Shaping a minibinder against segregation and condensation protein B

The starting design was a helical minibinder of 69 residues that lay with its first and third helices against the target, segregation and condensation protein B from Eubacteriaceae. Every structure and outcome described here was computed, and none was measured.

Target sequence: MEIKKKQAIIEGLLFAAGEAVSIKEIARILKQNVKETEKIIKEMQDLFNKEERGIQIKRIGEKYQLATKEEYYDYIKKIMIPKTSSGLSKAALETLAIIAYKQPVTRMEIESIRGVKCEKSIQTLMDKSLIKDVGRLDSPGKPILYGTTEDFLRYIGIESLDQLPNSEINLEEDGQIIE

Starting binder sequence: DDDDDEDEIIKMLLELIALMRNTNDEEAVKEKMAEFIEKARERGDEEEEEVFASALRILFELWVEERRQ

Folding the sequences together gives this model.
Amino acid sequence: MEIKKKQAIIEGLLFAAGEAVSIKEIARILKQNVKETEKIIKEMQDLFNKEERGIQIKRIGEKYQLATKEEYYDYIKKIMIPKTSSGLSKAALETLAIIAYKQPVTRMEIESIRGVKCEKSIQTLMDKSLIKDVGRLDSPGKPILYGTTEDFLRYIGIESLDQLPNSEINLEEDGQIIE
Amino acid sequence: DDDDDEDEIIKMLLELIALMRNTNDEEAVKEKMAEFIEKARERGDEEEEEVFASALRILFELWVEERRQ
């Protein structure tokens, strides 16, 4: 049997299963040993990675599964969660503004500023990769500190917040002589 | 398409934060806020504009409070 035909059969098996399939089961179906089957699948993995395809083959222990490629996630997620709103809700955008400005900041601090619970808004912003856990405050309960992600910083062309020009350096009101 | 629309509101928010960090000129900040609110208004979504304006006012209050200390 030609190797490309074996690869087509394996692709069909993984698609039809809808879950991870053991290498032993694949080898049994193809009537060949496990090592030969692994070599064929490894070639498929390399080929799927090089081609402009939406799917890849992932290994999970002794099993293989079809999965979508991470680089296309932003498109694929749109069919999974058909647009709810083109923008962030009021709660989410206000929460993002506070975090971006005050970071590092705890949930309690955010809630104090907004006057309402923000747990759901924080989760939404984390799901969108706009904020992340950046550490814990050294206080009772060790509450989570939130901050913006590197993806967020790329929107404004800054690699980190410490790269912002210090406006006080070029100020006419610099601290040396105000009076 | 869809990313561009969301990016624009978030991008204006980030630009205001960057301005706030680089100046003590309250009138410059107010002028930029007004400019950004008008840009949001031109997008034609009144709810989006109100949400954005609310977020900018929160930033401004935080910025002013910092400067008083």
């Amino acid at each position: 049997m030609e190797i490309k035909k074996k690869q087509a059969i394996i692709e069909g098996l993984l698609f039809a299963a809808g879950e991870a399939v053991s290498i032993k089961e694949i080898a049994r179906i193809l009537k060949q040993n496990v090592k030969e089957t692994e070599k064929i699948i490894k070639e498929m993995q390399d080929l799927f990675n090089k081609e402009e395809r939406g799917i890849q083959i992932k290994r999970i222990g002794e099993k293989y599964q079809l999965a979508t490629k991470e680089e296309y996630y932003d498109y694929i997620k749109k069919i999974m969660i058909p647009k709810t709103s083109s923008g962030l809700s009021k709660a989410a955008l206000e929460t993002l503004a506070i975090i971006a400005y005050k970071q590092p900041v705890t949930r309690m601090e955010i809630e104090s500023i907004r006057g309402v619970k923000c747990e759901k808004s924080i989760q939404t912003l984390m799901d969108k990769s706009l904020i992340k856990d950046v550490g814990r405050l050294d206080s009772p309960g060790k509450p989570i500190l939130y901050g913006t992600t590197e993806d967020f910083l790329r929107y404004i062309g800054i690699e980190s917040l410490d790269q912002l020009p210090n406006s006080e350096i070029n100020l006419e009101e610099d601290g040396q002589i105000i009076e | 398409d869809d990313d561009d629309d969301e990016d624009e509101i978030i991008k204006m928010l980030l630009e205001l934060i960057a301005l706030m960090r680089n100046t003590n000129d309250e009138e410059a900040v107010k002028e930029k806020m007004a400019e950004f609110i008008e840009k949001a208004r031109e997008r034609g979504d009144e709810e989006e504009e109100e949400v954005f304006a609310s977020a900018l006012r929160i930033l401004f209050e935080l910025w002013v409070e910092e400067r008083r200390q």

Along binder helix 1, I9, I10, L13, L14 and I17 covered a hydrophobic surface that included target L93, A97, A100, F152 and I156. Helix 3 ran from target K90 past I98 to I113. Both helices met target Y101, which was surrounded by binder I17, M20, L59, L62, W63 and E66. Each set of replacements was made in the current lead, initially this design, and judged against it.

1. The first design combined D to L at position 2 with I to L at position 9, both in helix 1. D2 had no stable partner, while I9 touched target L93. The modelled interface was essentially unchanged, and neither replacement was kept. In a shifted pose, L2 reached target L130, L9 made no lasting contact, and binder L13 took over target L93. Gains and losses may have cancelled.

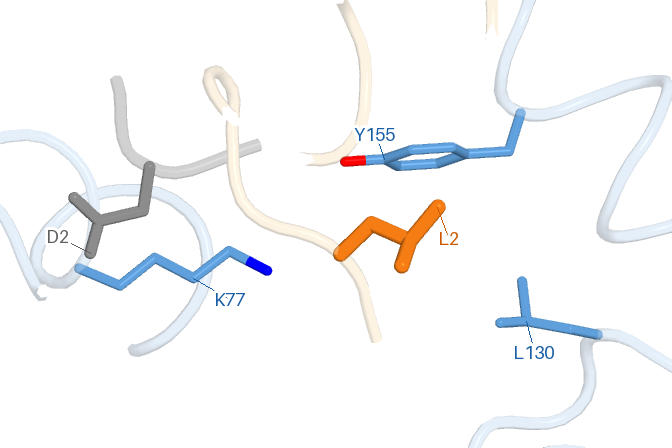
D to L at position 2, old binder overlaid on the new pose, with the old side chain gray, the new one orange, and target K77, L130 and Y155 blue. Throughout, dashed lines are the polar contacts of just the one model drawn; the text goes by what most predictions agree on, which may be fewer bonds.

2. Next came D to L at position 7, V to D at position 51 and I to K at position 58. In helix 1, D7 hydrogen-bonded to target Y155; in helix 3, V51 covered target K90 and L93, and I58 met target E94 and I98. The modelled interface deteriorated sharply. The binder moved, placing L7 against target K77, I81 and F152, while D51 kept only target K90 and K58 turned to target I113. Losing a hydrogen bond and bringing charges to hydrophobic sites were both plausible costs.

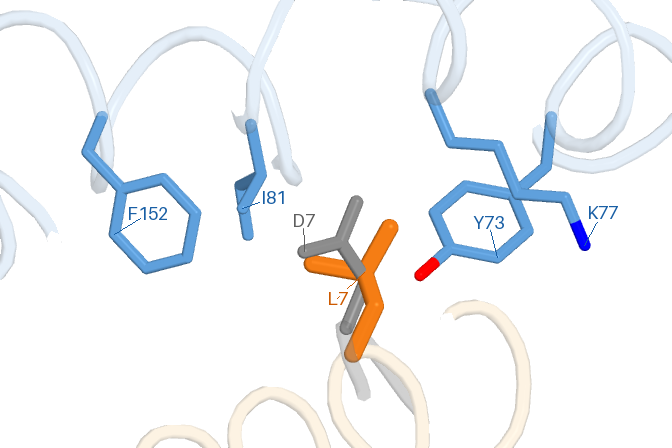
D to L at position 7, old binder overlaid on the new pose, with target Y73, K77, I81 and F152.

3. Helix 3 received V to E at position 51 and L to W at position 59. V51 lay against target K90 and L93, and L59 against target A97 and Y101. The modelled interface deteriorated severely, and the binder could not be placed reliably. A carboxylate near leucine or an oversized indole might have been responsible, but there were no dependable contacts to check.

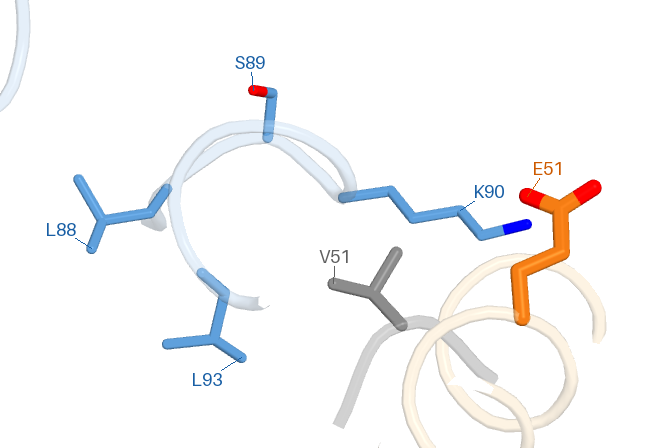
V to E at position 51, overlaid on the earlier pose, with target L88, S89, K90 and L93.

4. Helix 1 took I to M at position 10, L to V at position 13 and L to A at position 14. I10 touched target L88, L96 and F152, L13 target A97, and L14 target F152 and I156. The modelled interface held level, so the lead stayed. As the pose shifted, M10 added target L130 and Y155, V13 retained target A97, and A14 only grazed its neighbours. Methionine's reach may have offset the smaller side chains.

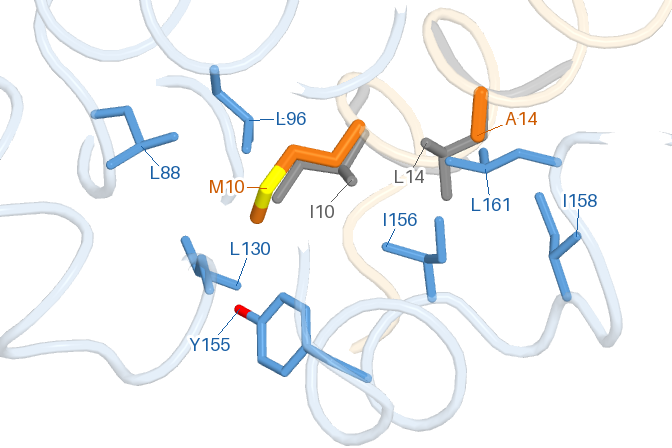
I to M at position 10 and L to A at position 14, old binder overlaid on the new pose, with target residues including L96, L130, Y155 and I156.

5. This design paired E to Y at position 15, in helix 1, with N to R at position 24, in the following loop. E15 had no regular partner, and N24 merely brushed target E173. The modelled interface improved, making this the current lead. Y15 rested on target P165, and in the adjusted pose binder I10 and K11 reached target I156. R24 found no stable partner. Aromatic rings stack well on proline, which suggested a reason, although neither replacement was tested alone.

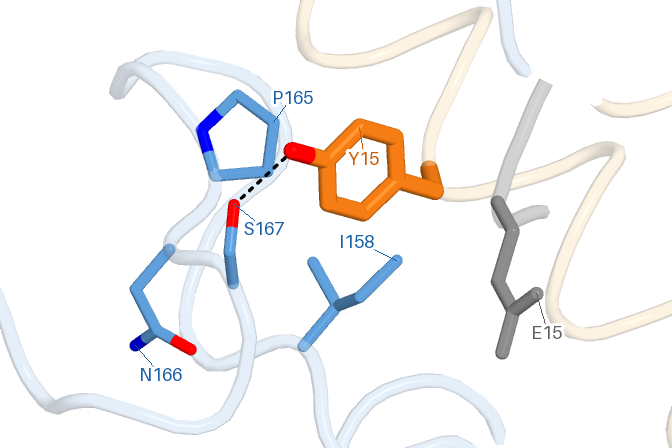
E to Y at position 15, with target I158, P165, N166 and S167.

6. The replacements were D to Y at position 3, R to Q at position 21 and I to K at position 58. D3 had no lasting contact, and I58 touched target E94 and I98. R21, late in helix 1, hydrogen-bonded to the backbone of target Y101 and L161 and formed a salt bridge with target D162. A large deterioration of the modelled interface followed. The pose changed, and all three new side chains only skimmed the target. Shorter, neutral glutamine probably could not sustain arginine's network, though K58 may also have contributed.

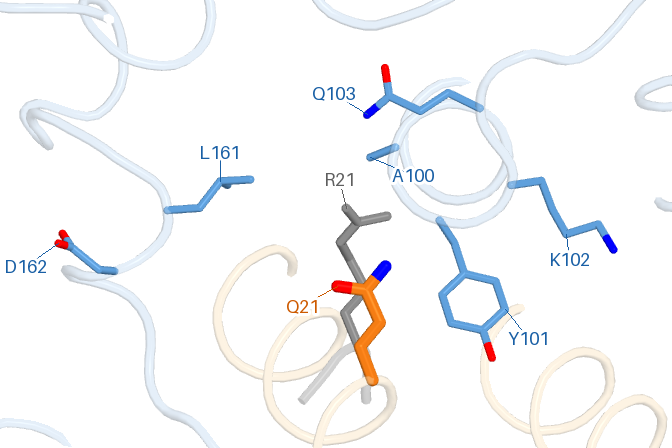
R to Q at position 21, with target residues including Y101, L161 and D162.

7. K to R at position 11 accompanied E to D at position 50. K11, in helix 1, touched target I156, whereas E50, in helix 3, had no settled contact. The modelled interface deteriorated, and the pair was dropped. R11 kept target I156 and added target L171, while D50 remained unengaged. These contacts did not explain the decline.

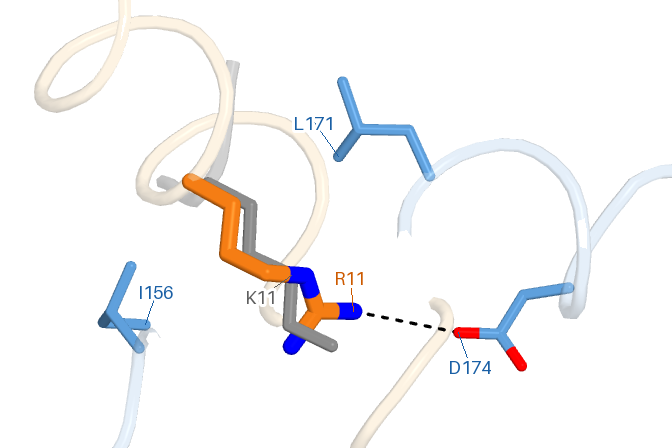
K to R at position 11, with target I156, L171 and D174.

8. Here D to E at position 7 joined L to I at position 62. D7 hydrogen-bonded to target S85 and Y155, and L62, in helix 3, sat among target Y101, K102 and I113. The modelled interface deteriorated greatly. E7 touched target I156 but made neither hydrogen bond, and I62 lost target K102. Charge and hydrophobicity were preserved, so side-chain length or branching probably mattered.

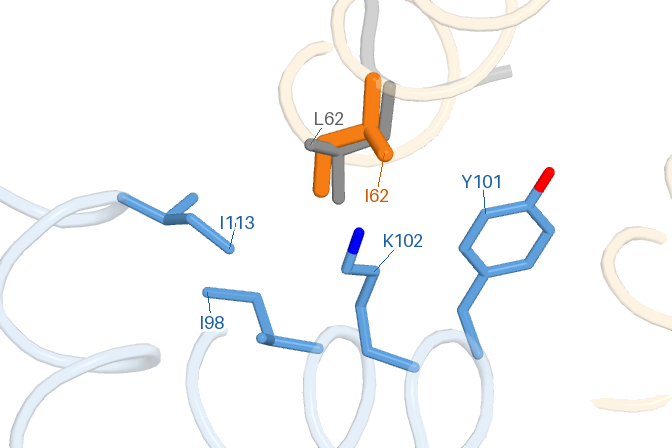
L to I at position 62, with target I98, Y101, K102 and I113.

9. This design carried L to I at position 13, V to A at position 51 and A to E at position 55. L13 contacted target L93 and A97, V51 target K90 and L93, and A55 lightly touched target E94 and A97. The modelled interface deteriorated drastically, leaving no trustworthy pose. Glutamate might have been repelled by target E94, or packing around target L93 might have suffered; the causes could not be separated.

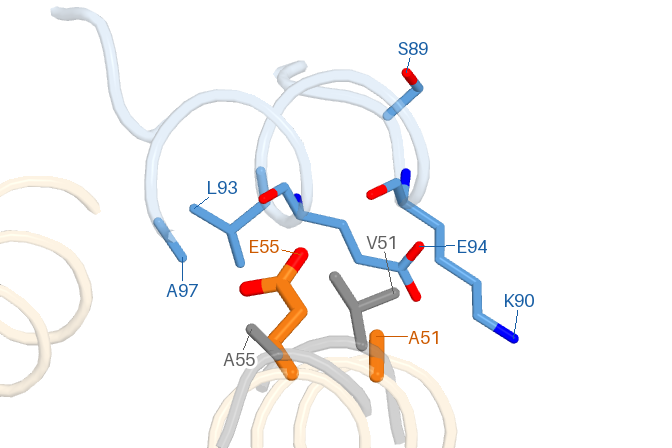
V to A at position 51 and A to E at position 55, overlaid on the earlier pose, with target S89, K90, L93, E94 and A97.

10. Helix 1 received E to L at position 6 and R to K at position 21. E6 grazed target S85 and S86, while R21 linked target Y101, L161 and D162. The result was a deterioration of the modelled interface. In a shifted pose, L6 met target Y155, and K21 kept target Y101 but lost the other two partners. Lysine's single amine probably could not span the sites that arginine's broad guanidinium group had joined.

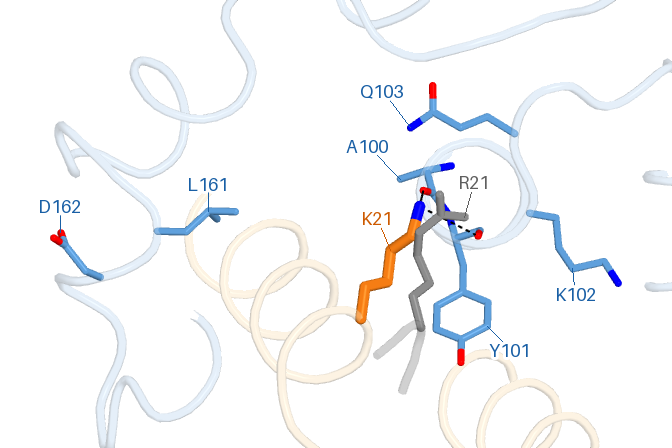
R to K at position 21, with target residues including Y101, L161 and D162.

11. E to I at position 6, R to Y at position 21 and E to Q at position 66 came together. E6 and R21 sat as just described, and E66, in helix 3, hydrogen-bonded to target Y101 and paired with target K102. The modelled interface deteriorated steeply. The binder shifted, and I6 had no consistent partner. Y21 and Q66 still hydrogen-bonded to target Y101, and Y21 touched target L164, but both salt bridges disappeared, a likely part of the cost.

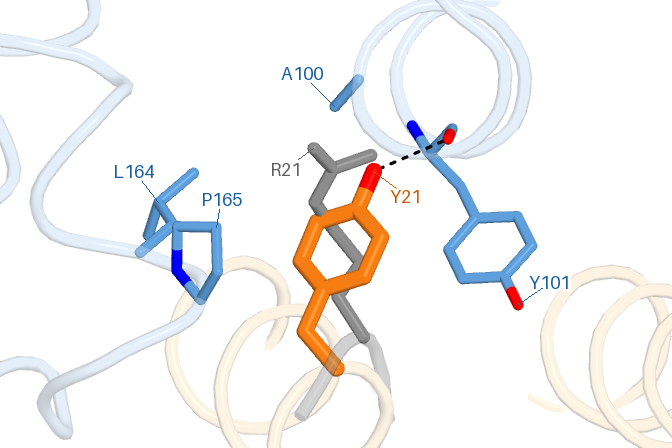
R to Y at position 21, old binder overlaid on the new pose, with target A100, Y101, L164 and P165.

12. M to Q at position 20 was combined with I to M at position 58. M20, in helix 1, leaned on target Y101, and I58 on target E94 and I98. The modelled interface deteriorated by a wide margin. Q20 scarcely reached the tyrosine, whereas M58 kept both partners. Lost hydrophobic cover on target Y101 was a plausible cause, although flexible methionine may also have fitted position 58 less well.

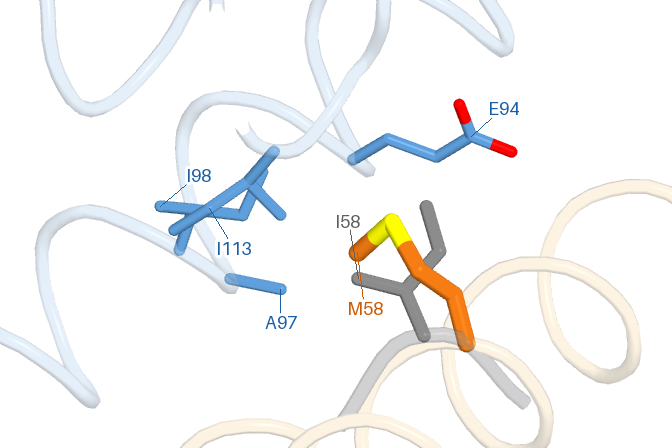
I to M at position 58, with target E94, A97, I98 and I113.

13. The replacements were E to D at position 6, K to R at position 11 and V to M at position 51. E6 brushed target S85 and S86, K11 touched target I156, and V51 covered target K90 and L93. The modelled interface improved, and all three passed into the current lead. D6 formed a salt bridge with target K83, R11 stayed on target I156, and M51 added target S89 to valine's partners. The new charge pair and longer hydrophobic side chain seemed the likeliest contributors, though neither was isolated.

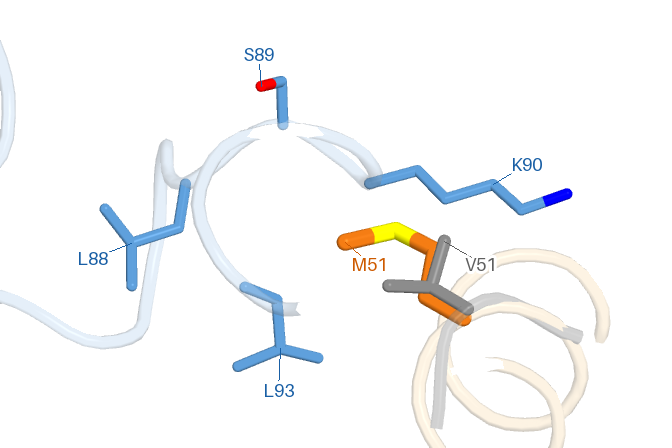
V to M at position 51, with target L88, S89, K90 and L93.

14. Helix 1 took I to L at position 9, L to A at position 14 and M to L at position 20. I9 now lacked a regular partner, L14 lay among target F152, I158 and L161, and M20 touched target Y101. The modelled interface deteriorated. L9 stayed unengaged and L20 retained the tyrosine, while A14 touched target F152 and I156 but no longer I158 or L161. Alanine may have underfilled this patch, although design 4 had tolerated it with different companions and another pose.

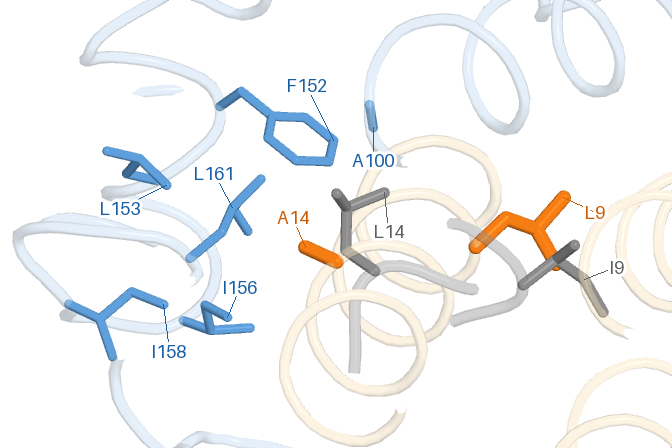
L to A at position 14 and I to L at position 9, with target residues including F152, I156, I158 and L161.

15. This design brought D to T at position 3, I to M at position 10 and E to D at position 50. D3 had no stable contact, I10 met target S85, F152 and I156, and E50 grazed target K90. The modelled interface remained much the same, and the lead stood. T3 stayed free, M10 added target L93 and L96, and D50 formed a salt bridge with target K90. Binder A55 lost target L93 and E94, perhaps balancing those gains.

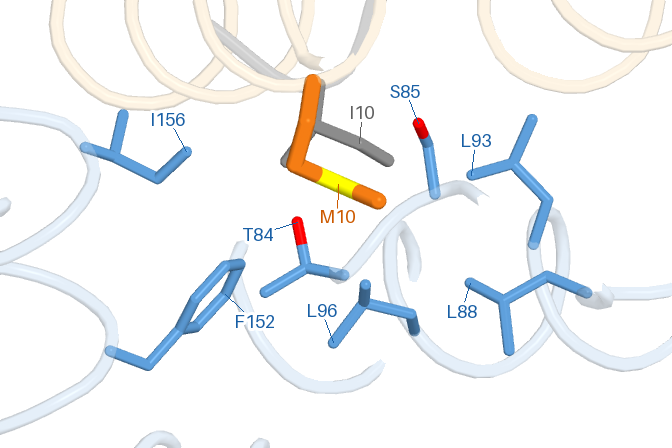
I to M at position 10, with target residues including S85, L93, L96, F152 and I156.

16. I to L at position 9 was paired with R to K at position 21. I9 had no lasting contact, while R21 engaged target Y101, L161 and D162. The modelled interface deteriorated heavily. K21 still hydrogen-bonded to target Y101, but lost the hydrogen bond to target L161 and the salt bridge to target D162. Because L9 remained unengaged and had been tolerated in design 1, losing arginine was the more likely cause.

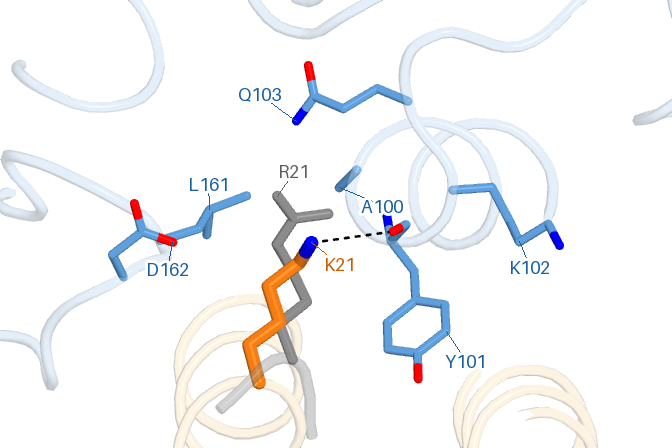
R to K at position 21, with target A100, Y101, K102, Q103, L161 and D162.

Design 13 was the best overall, with a confidently modelled interface that had improved greatly over the start. It carried E to Y at position 15 and N to R at position 24 from design 5, plus E to D at position 6, K to R at position 11 and V to M at position 51.

Final binder sequence: DDDDDDDEIIRMLLYLIALMRNTRDEEAVKEKMAEFIEKARERGDEEEEEMFASALRILFELWVEERRQ

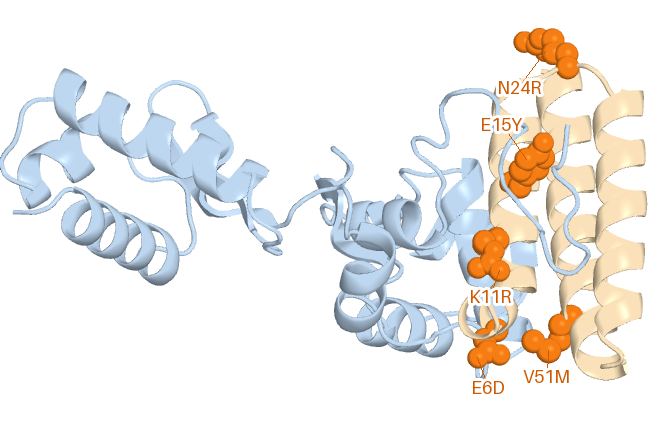
The final complex, with the target pale blue, the binder pale orange and side chains that differ from the start as orange spheres.

The predictions favored a hydrophobic binder face with polar anchors at its edges. Binder I10 and L14 covered the patch around target F152, L13 and I58 met target L93 to I98, and I17, M20, L59, L62 and W63 enclosed target Y101, with binder E66 adding a hydrogen bond. The clearest preference was for arginine at position 21, since every design that replaced it deteriorated. Aspartates at positions 6 and 7, an aromatic ring at 15 and methionine at 51 were also favored, though always on evidence from combined replacements.

The predictions disfavored designs with charges at binder positions 51, 55 or 58, a polar residue at 20 or a bulky ring at 59. They also argued for caution with conservative replacements at 7, 21 and 62, where this target appeared to require a particular length and shape as well as suitable chemistry.